# Minibinder recognition of a Fido domain-containing protein

The target was a Fido domain-containing protein from Actinomycetes.

Target sequence: MEYLDAGDLLVLATAVTGGDLVVRDLGLLDSAAHRPRATVLGVEAYSSLWLKAAALLHSVVRTRPLAQGNWRLGWVAAVALCDINGWWIDADEDEALAVVRGVAHGRIEVPDLAARFDTWASPKDGAWPE

Starting binder: MEELFRELERALKRGDKLRSVRTIIRILRQGNLSPEEFVRLYRLFQKYGRKFRKEYEREYRRIVREEKPPIGRRGQLVATVIFSNPISPKDDQ

Computed backbone of the complex, before any changes:
């Protein structure tokens, strides 16, 4: 299992904001990066890639570590996490926006979000970046 | 690198999806892009508004099958932004 760190999230944030990045709270960004690998009493809190991707998206969108671009960052971070672990995410554009809005407004929580990632996923069929 | 960016802009102007994707992959393969280079890629993509996600997936499979040089971790992150971001700035909170 490969994870994104805060530096990876900053690369993504710079790209999605077109270089106009303003980090509201770097600690929240670092916390979001760590959430997918969280353990409780030696047990992973997010036991599947889908739960890990959902937790990452949920954290960024809900805690808003950037001044702007949190929806874009949350989405691309979750997709990048799946990508580096060998999975394409293929979501309808209108559905992706509706899901992110639902997370932001408190209507979608991690388990249902993970189920969406599971339905969107397909294997990349090969080693990349090897 | 400047030549690759010029080649990319020409391909984007023509709507040549395959050449656009191949040129993006060549740029990403150059190693660690500077922040300025990341922004330049993003602005070209915004300017022409092209969607290449399926072309990128096909090229990825071809590159793996033919055992060609991969892109690195940062390149994969940038590719995600370029090819997999459906959310526009106007929608973002």
């Amino acid at each position: 299992m490969e994870y994104l760190d805060a530096g990876d999230l900053l690369v993504l944030a710079t790209a999605v904001t077109g270089g106009d990045l303003v980090v509201r709270d770097l600690g929240l960004l670092d916390s979001a990066a760590h959430r997918p690998r969280a353990t409780v009493l030696g047990v992973e809190a997010y036991s599947s890639l889908w739960l890990k991707a959902a937790a990452l998206l949920h954290s960024v969108v809900r805690t808003r570590p950037l001044a702007q671009g949190n929806w874009r960052l949350g989405w691309v971070a979750a997709v990048a996490l799946c990508d580096i672990n060998g999975w394409w995410i293929d979501a309808d554009e209108d559905e992706a926006l509706a899901v992110v809005r639902g997370v932001a407004h408190g209507r979608i929580e991690v388990p249902d979000l993970a189920a969406r990632f599971d339905t969107w996923a397909s294997p990349k069929d090969g080693a990349w970046p090897e | 690198m400047e030549e690759l960016f010029r080649e990319l802009e020409r391909a984007l102007k023509r709507g040549d999806k395959l050449r656009s994707v191949r040129t993006i992959i060549r740029i990403l393969r150059q190693g660690n892009l500077s922040p300025e280079e990341f922004v330049r890629l993003y602005r070209l993509f915004q300017k022409y508004g092209r969607k290449f996600r399926k072309e990128y997936e096909r090229e990825y499979r071809r590159i793996v099958r033919e055992e060609k040089p991969p892109i690195g971790r940062r390149g994969q992150l940038v590719a995600t932004v370029i090819f997999s971001n459906p959310i526009s700035p106007k929608d973002d909170q």

Every structure and binding outcome here came from prediction, not measurement.

## Helices 4 and 5 and the tail loop

Trial 1 combined Y60L, R73A and L77F. In the starting binder, which served as the baseline, Tyr60 touched target Trp88 and Lys124, Arg73 bonded to target Asp8 and the Tyr3 backbone, and Leu77 lay against target Asp8, Val11 and Leu12. With these edits in place, the binder was predicted to bind worse. Leu60 and Ala73 made no lasting contacts, and Phe77 met target Leu12, Ala80 and Ile84 in a shifted pose. Lost polar bonds or the bulkier ring may have been responsible.

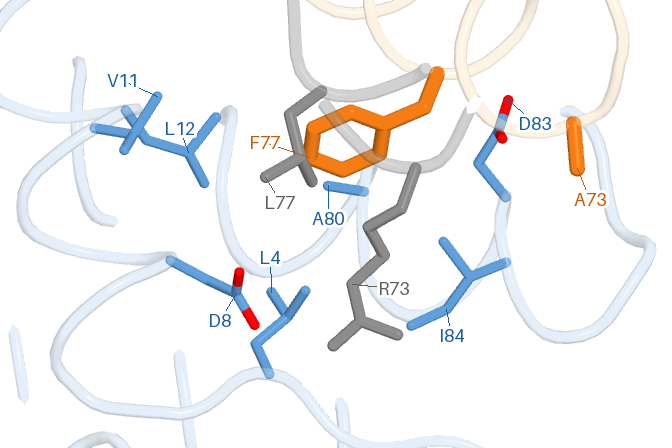
L77F and R73A near target Asp8, Leu12 and Ile84, with old side chains gray, new ones orange and target residues blue. In every panel, a dashed line is a polar contact in that particular model; the description keeps to bonds found in a majority of the models.

Trial 2 made R53M, L77K and N85Q. Binder Arg53 had bonded to target Asp90 and the Ile89 backbone, Leu77 had covered the target's Leu12 patch, and Asn85 had touched target Val76. Predicted binding was severely impaired. In a different pose, Met53 met target Thr14 and Ala15, Lys77 bonded to the target's Ile84 backbone, and Gln85 only grazed Val76. A charge on a largely nonpolar patch, together with a lost salt bridge, probably disfavored the original arrangement.

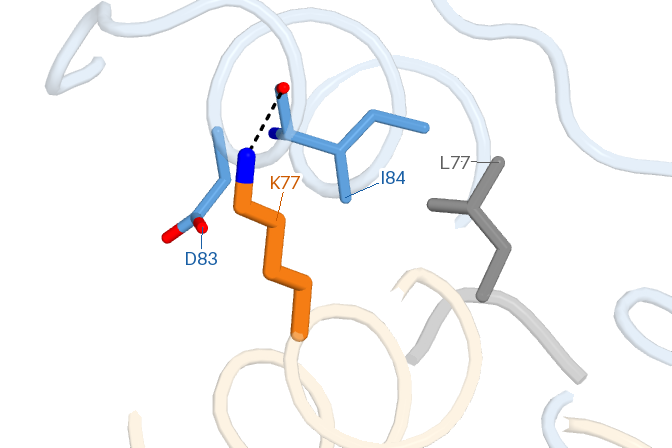
L77K near target Asp83 and Ile84, with the old binder laid onto the new pose.

Trial 3 paired Y60Q, at the contact with target Trp88 and Lys124, with N85E, beside target Val76. The computed change in binding was a decrease. Gln60 kept only Trp88, while Glu85 added a salt bridge to target Arg72. That pairing may not have repaid the cost of drawing a carboxylate out of water, though neither edit was tested alone.

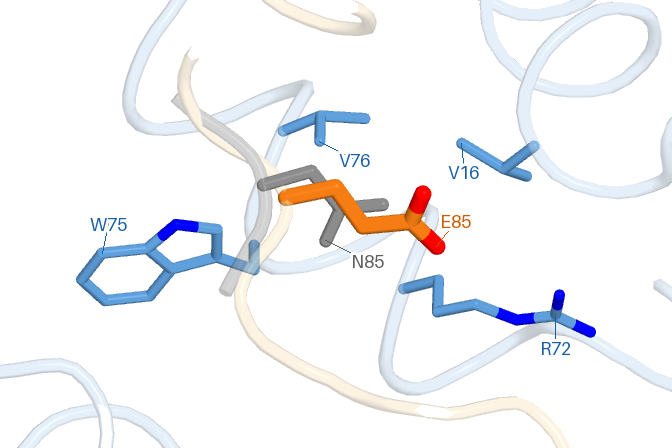
N85E beside target Arg72 and Val76.

Trial 4 joined Y60V to D92K. Binder Tyr60 had rested on target Trp88 and Lys124, while Asp92 had bonded to the target backbone from Gly69 to Arg72 and paired with Arg72's charge. The model rated the interface about as strong, and the baseline stayed. Val60 lost contact, and Lys92 merely brushed target Gln68 and Gly69. A new salt bridge from binder Arg53 to target Glu93 may have compensated.

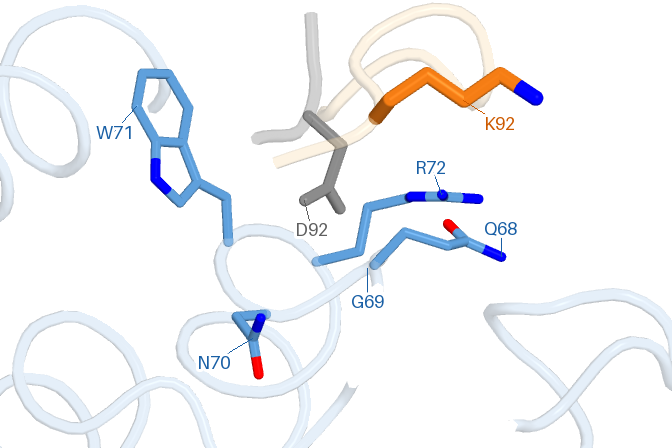
D92K beside target residues Gln68 to Arg72.

Trial 5 tested Q76H, where the binder's glutamine had skimmed target Asp83 and Ile84. With histidine in place, the binder was expected to bind worse. His76 hydrogen-bonded to Asp83 and touched target Trp128, while binder Leu77 lost target Val11. The contacts did not clearly explain the decline.

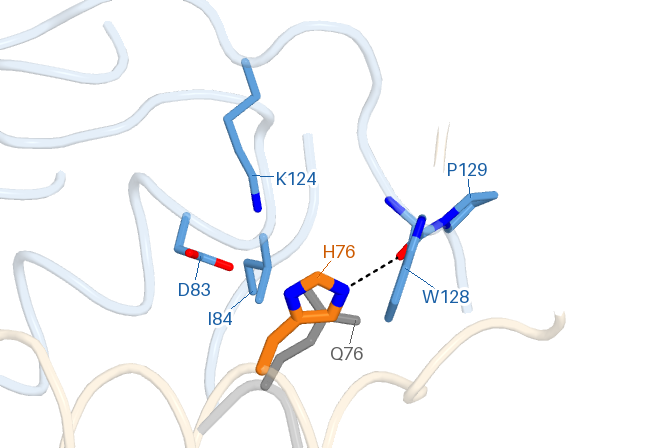
Q76H near target Asp83 and Trp128.

Trial 6 isolated Y60L, removing the ring that touched target Trp88 and Lys124. Predicted binding was preserved, and the starting binder remained the baseline. Leu60 found no stable partner, but binder Arg61 reached Trp88. The tyrosine thus seemed dispensable, pointing to R73A, L77F or both as the liability in trial 1.

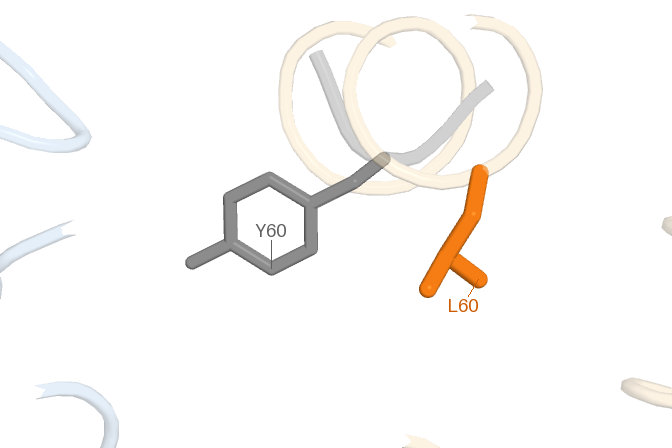
Y60L, with the old binder laid onto the new pose and no target residue near enough to draw.

Trial 7 combined K54R, E57F and Q76V. Binder Lys54 had paired with target Asp90, Glu57 had touched target Trp88, and Gln76 had grazed target Asp83 and Ile84. The computed change in binding was a large increase, and this variant became the baseline. Arg54 bridged target Asp90 and Asp92, Phe57 covered Trp88 and Asp90, and the new valine met Asp83. Binder Arg53 and Arg61 also paired with target Glu93 and Asp90, respectively. A more positive helix face plausibly suited this acidic stretch, but no single edit could be credited.

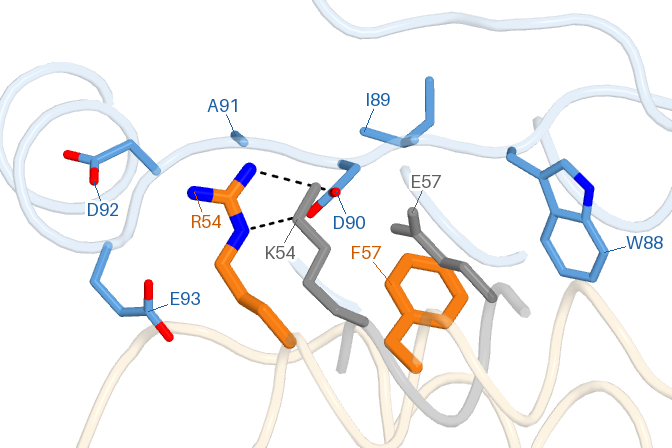
K54R and E57F near target Trp88, Asp90 and Asp92, with the old binder laid onto the new pose.

## The rim and the nonpolar center

Trial 8 made P35N, V39D and Q93E. Binder Pro35 had lacked a regular partner, Val39 had touched target Gly18, and Gln93 had contacted target Arg64 and Trp71. The model left interface strength essentially unchanged, and the edits were dropped. Glu93 bonded to target Arg64 and Asn70, while Asn35 and Asp39 scarcely reached the target. Gains at the tail may have balanced hydrogen bonds lost elsewhere.

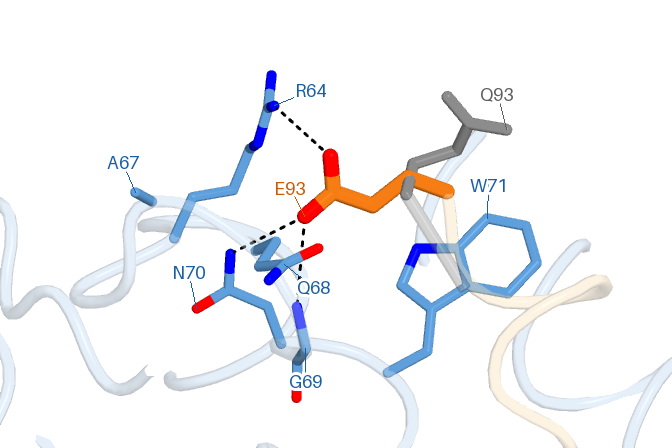
Q93E near target Arg64, Asn70 and Trp71.

Trial 9 tested V81A, shortening a binder side chain that lay among target Leu12, Ala15, Val16 and Val76. With alanine in place, the binder was predicted to bind better, and the edit entered the baseline. Ala81 touched those residues only lightly, while binder Tyr42 regained its hydrogen bond to the target's Val16 backbone. The smaller residue may have let its neighbors settle more comfortably.

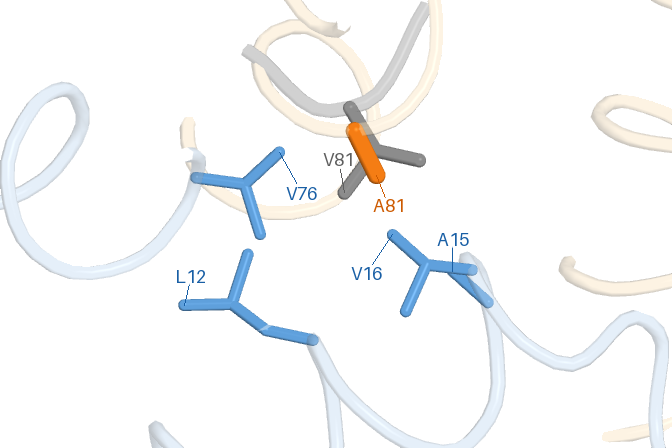
V81A among target Leu12, Ala15, Val16 and Val76.

Trial 10 paired R65N with D91M. Binder Arg65 had brushed target Lys124, and Asp91 had leaned on target Leu97. Modelled binding held steady, so the baseline stood. Asn65 hydrogen-bonded to target Trp88, and Met91 kept Leu97. The new bond perhaps only replaced one with water.

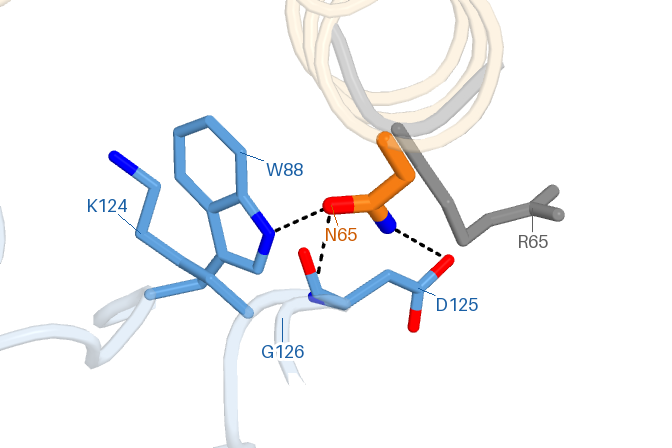
R65N near target Trp88 and Lys124.

Trial 11 combined F57E, S88N and D91A. Binder Phe57 had covered target Trp88 and Asp90, Ser88 had grazed target Arg72, and Asp91 had touched target Leu97. The computed change in binding was negligible, and nothing was carried forward. Glu57 and Asn88 lacked lasting contacts, while Ala91 still reached Leu97. The phenyl ring appeared unnecessary here, possibly because binder Arg61 and Arg73 made new polar bonds.

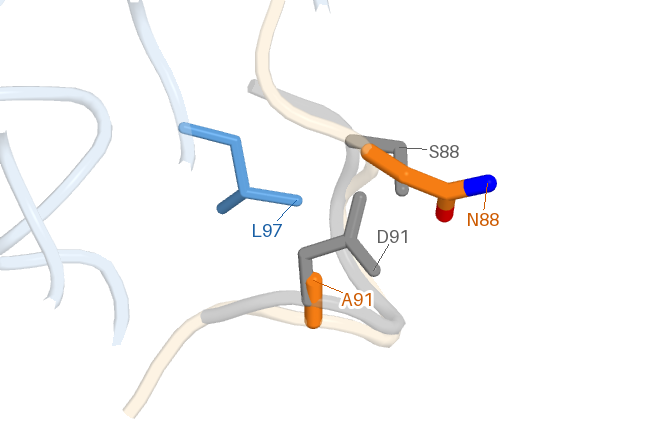
D91A and S88N, shown with target Leu97.

Trial 12 applied V76Q, restoring glutamine where the binder's valine met target Asp83. The model judged the interface about as strong, and valine stayed in the baseline. Gln76 skimmed target Asp83, Ile84 and Lys124. Together with trial 11, this suggested that K54R mattered in trial 7, although it was never isolated.

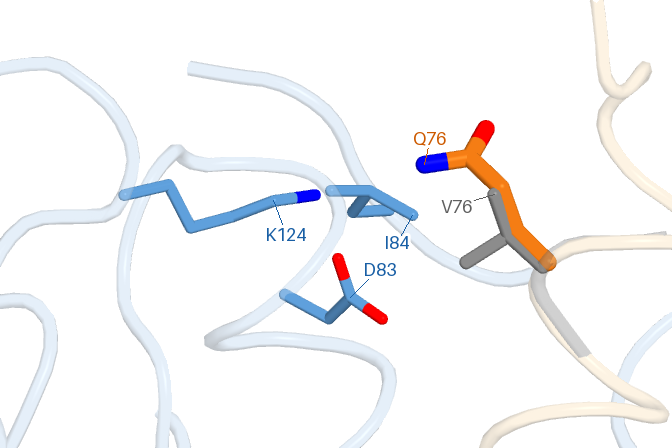
V76Q near target Asp83, Ile84 and Lys124.

## Charged contacts of the helices and tail

Trial 13 made R73S and D92E. Binder Arg73 had held target Asp8 and the Tyr3 backbone, while Asp92 had nestled against target Gly69, Trp71 and Arg72. With both edits in place, the binder was predicted to bind worse. Ser73 lost contact, whereas Glu92 kept the Arg72 salt bridge and bonded along the neighboring backbone. Losing the arginine was the likelier cause, consistent with trial 1.

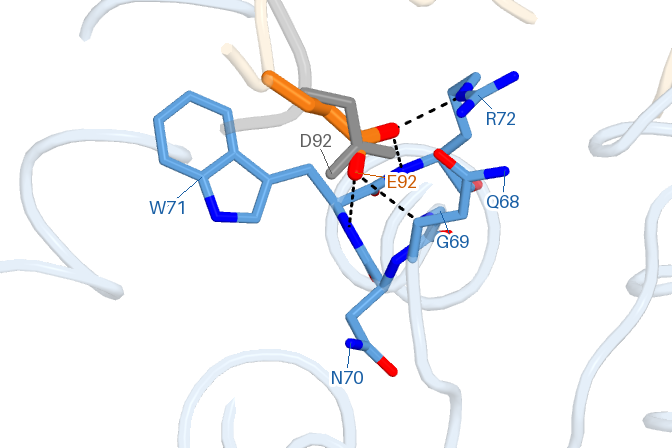
D92E beside target residues Gly69 to Arg72.

Trial 14 combined R53H, D91S and D92Y. Binder Arg53 had paired with target Glu93, Asp91 had touched target Leu97, and Asp92 had bonded to target Trp71 and Arg72. Predicted binding was impaired. His53 touched Glu93 without a salt bridge, and Ser91 and Tyr92 made only glancing contacts. Giving up both salt bridges might explain the contrast with trial 4, where Arg53 engaged Glu93 as the tail's bonds were lost.

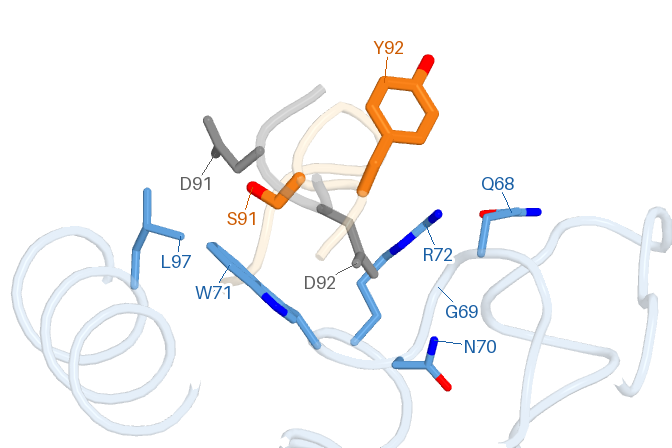
D92Y and D91S near target Gly69, Asn70, Arg72 and Leu97.

## Helices 3 and 5 and their surroundings

Trial 15 paired R74L with T80V. Binder Arg74 had hardly reached target Val11, and Thr80 had sat against target Val76, Val79 and Ala80. The computed change in binding was an increase, and both edits joined the baseline. Leu74 rested on Val11, while Val80 kept the threonine's partners and added target Asp83. Nonpolar side chains probably matched these surfaces better, though their separate contributions were unresolved.

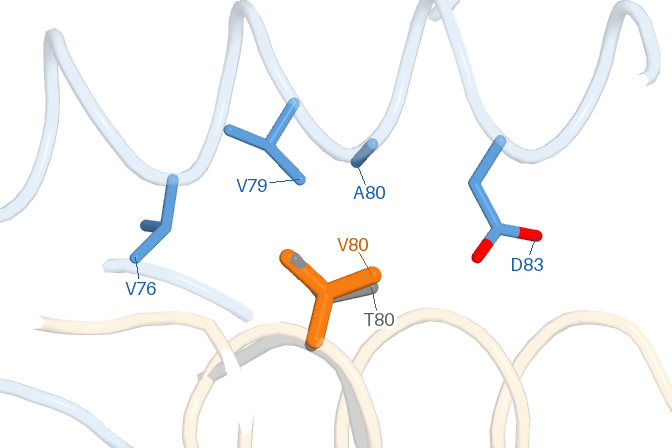
T80V against target Val76, Val79, Ala80 and Asp83.

Trial 16 made F38M and R65Y. Binder Phe38 had covered target Val11, Thr14 and Ala15, and Arg65 had grazed target Lys124. The model found interface strength similar, and neither edit was kept. Met38 only brushed Val11, while Tyr65 reached target Ala127 and Trp128. Packing gained at one site may have offset packing lost at the other.

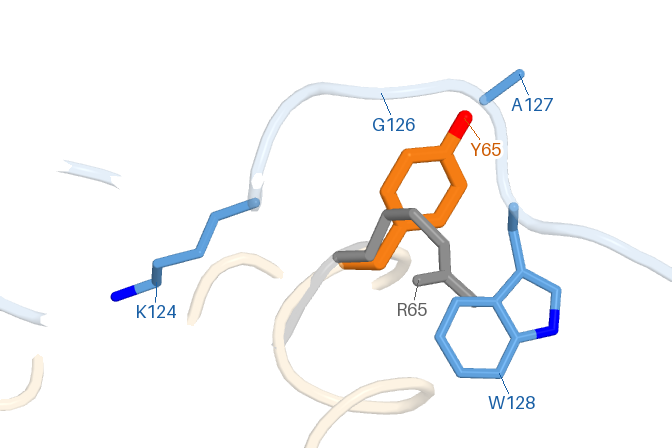
R65Y near target Ala127 and Trp128.

Trial 17 tested R43H, where the binder's arginine had hydrogen-bonded to the backbone of target Gly18. Predicted binding was preserved, as was the baseline. His43 kept the bond and lay against Gly18, suggesting that either side chain could serve.

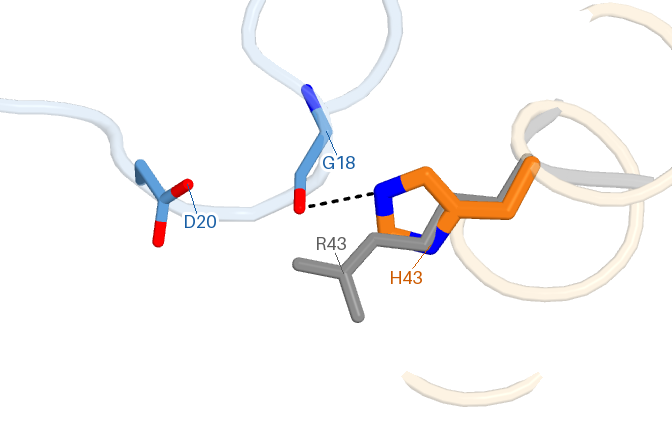
R43H near target Gly18 and Asp20.

## The whole interface

The best design carried K54R, E57F, R74L, Q76V, T80V and V81A. Its interface was confidently modelled, and its predicted binding ranked far above that of the start.

Final binder: MEELFRELERALKRGDKLRSVRTIIRILRQGNLSPEEFVRLYRLFQKYGRKFRREYFREYRRIVREEKPPIGRLGVLVAVAIFSNPISPKDDQ

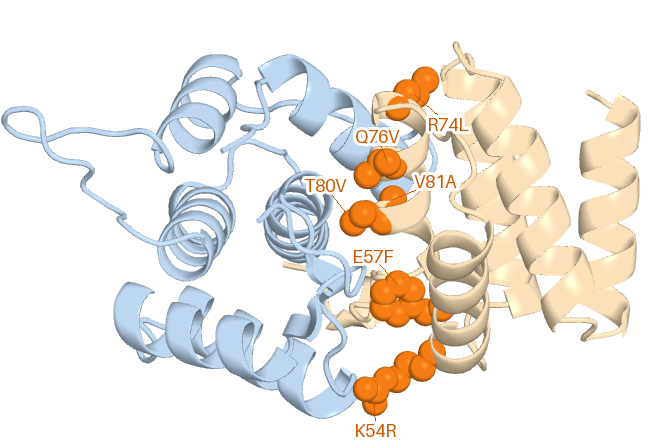
The final complex, with the target pale blue, the binder pale orange and side chains that differ from the start as orange spheres.

The predictions favored a compact nonpolar face on binder helix 5: Leu74 and Leu77 against target Val11, Val80 against the target helix bearing Val76 and Val79, and a small alanine at 81. Around it they favored positive charge, with binder Arg73 at target Asp8, and binder Arg53, Arg54 and Arg61 facing target Asp90, Asp92 and Glu93. An acidic residue at binder position 92 fitted the target backbone around Trp71, though it was replaceable in one setting. Binder positions 43, 57, 60, 65 and 91 tolerated some variety.

The predictions disfavored histidine at binder position 76 and, on the evidence of combined edits only, removal of Arg73, lysine or phenylalanine at 77, glutamate at 85, and simultaneous loss of the salt bridges from 53 and 92.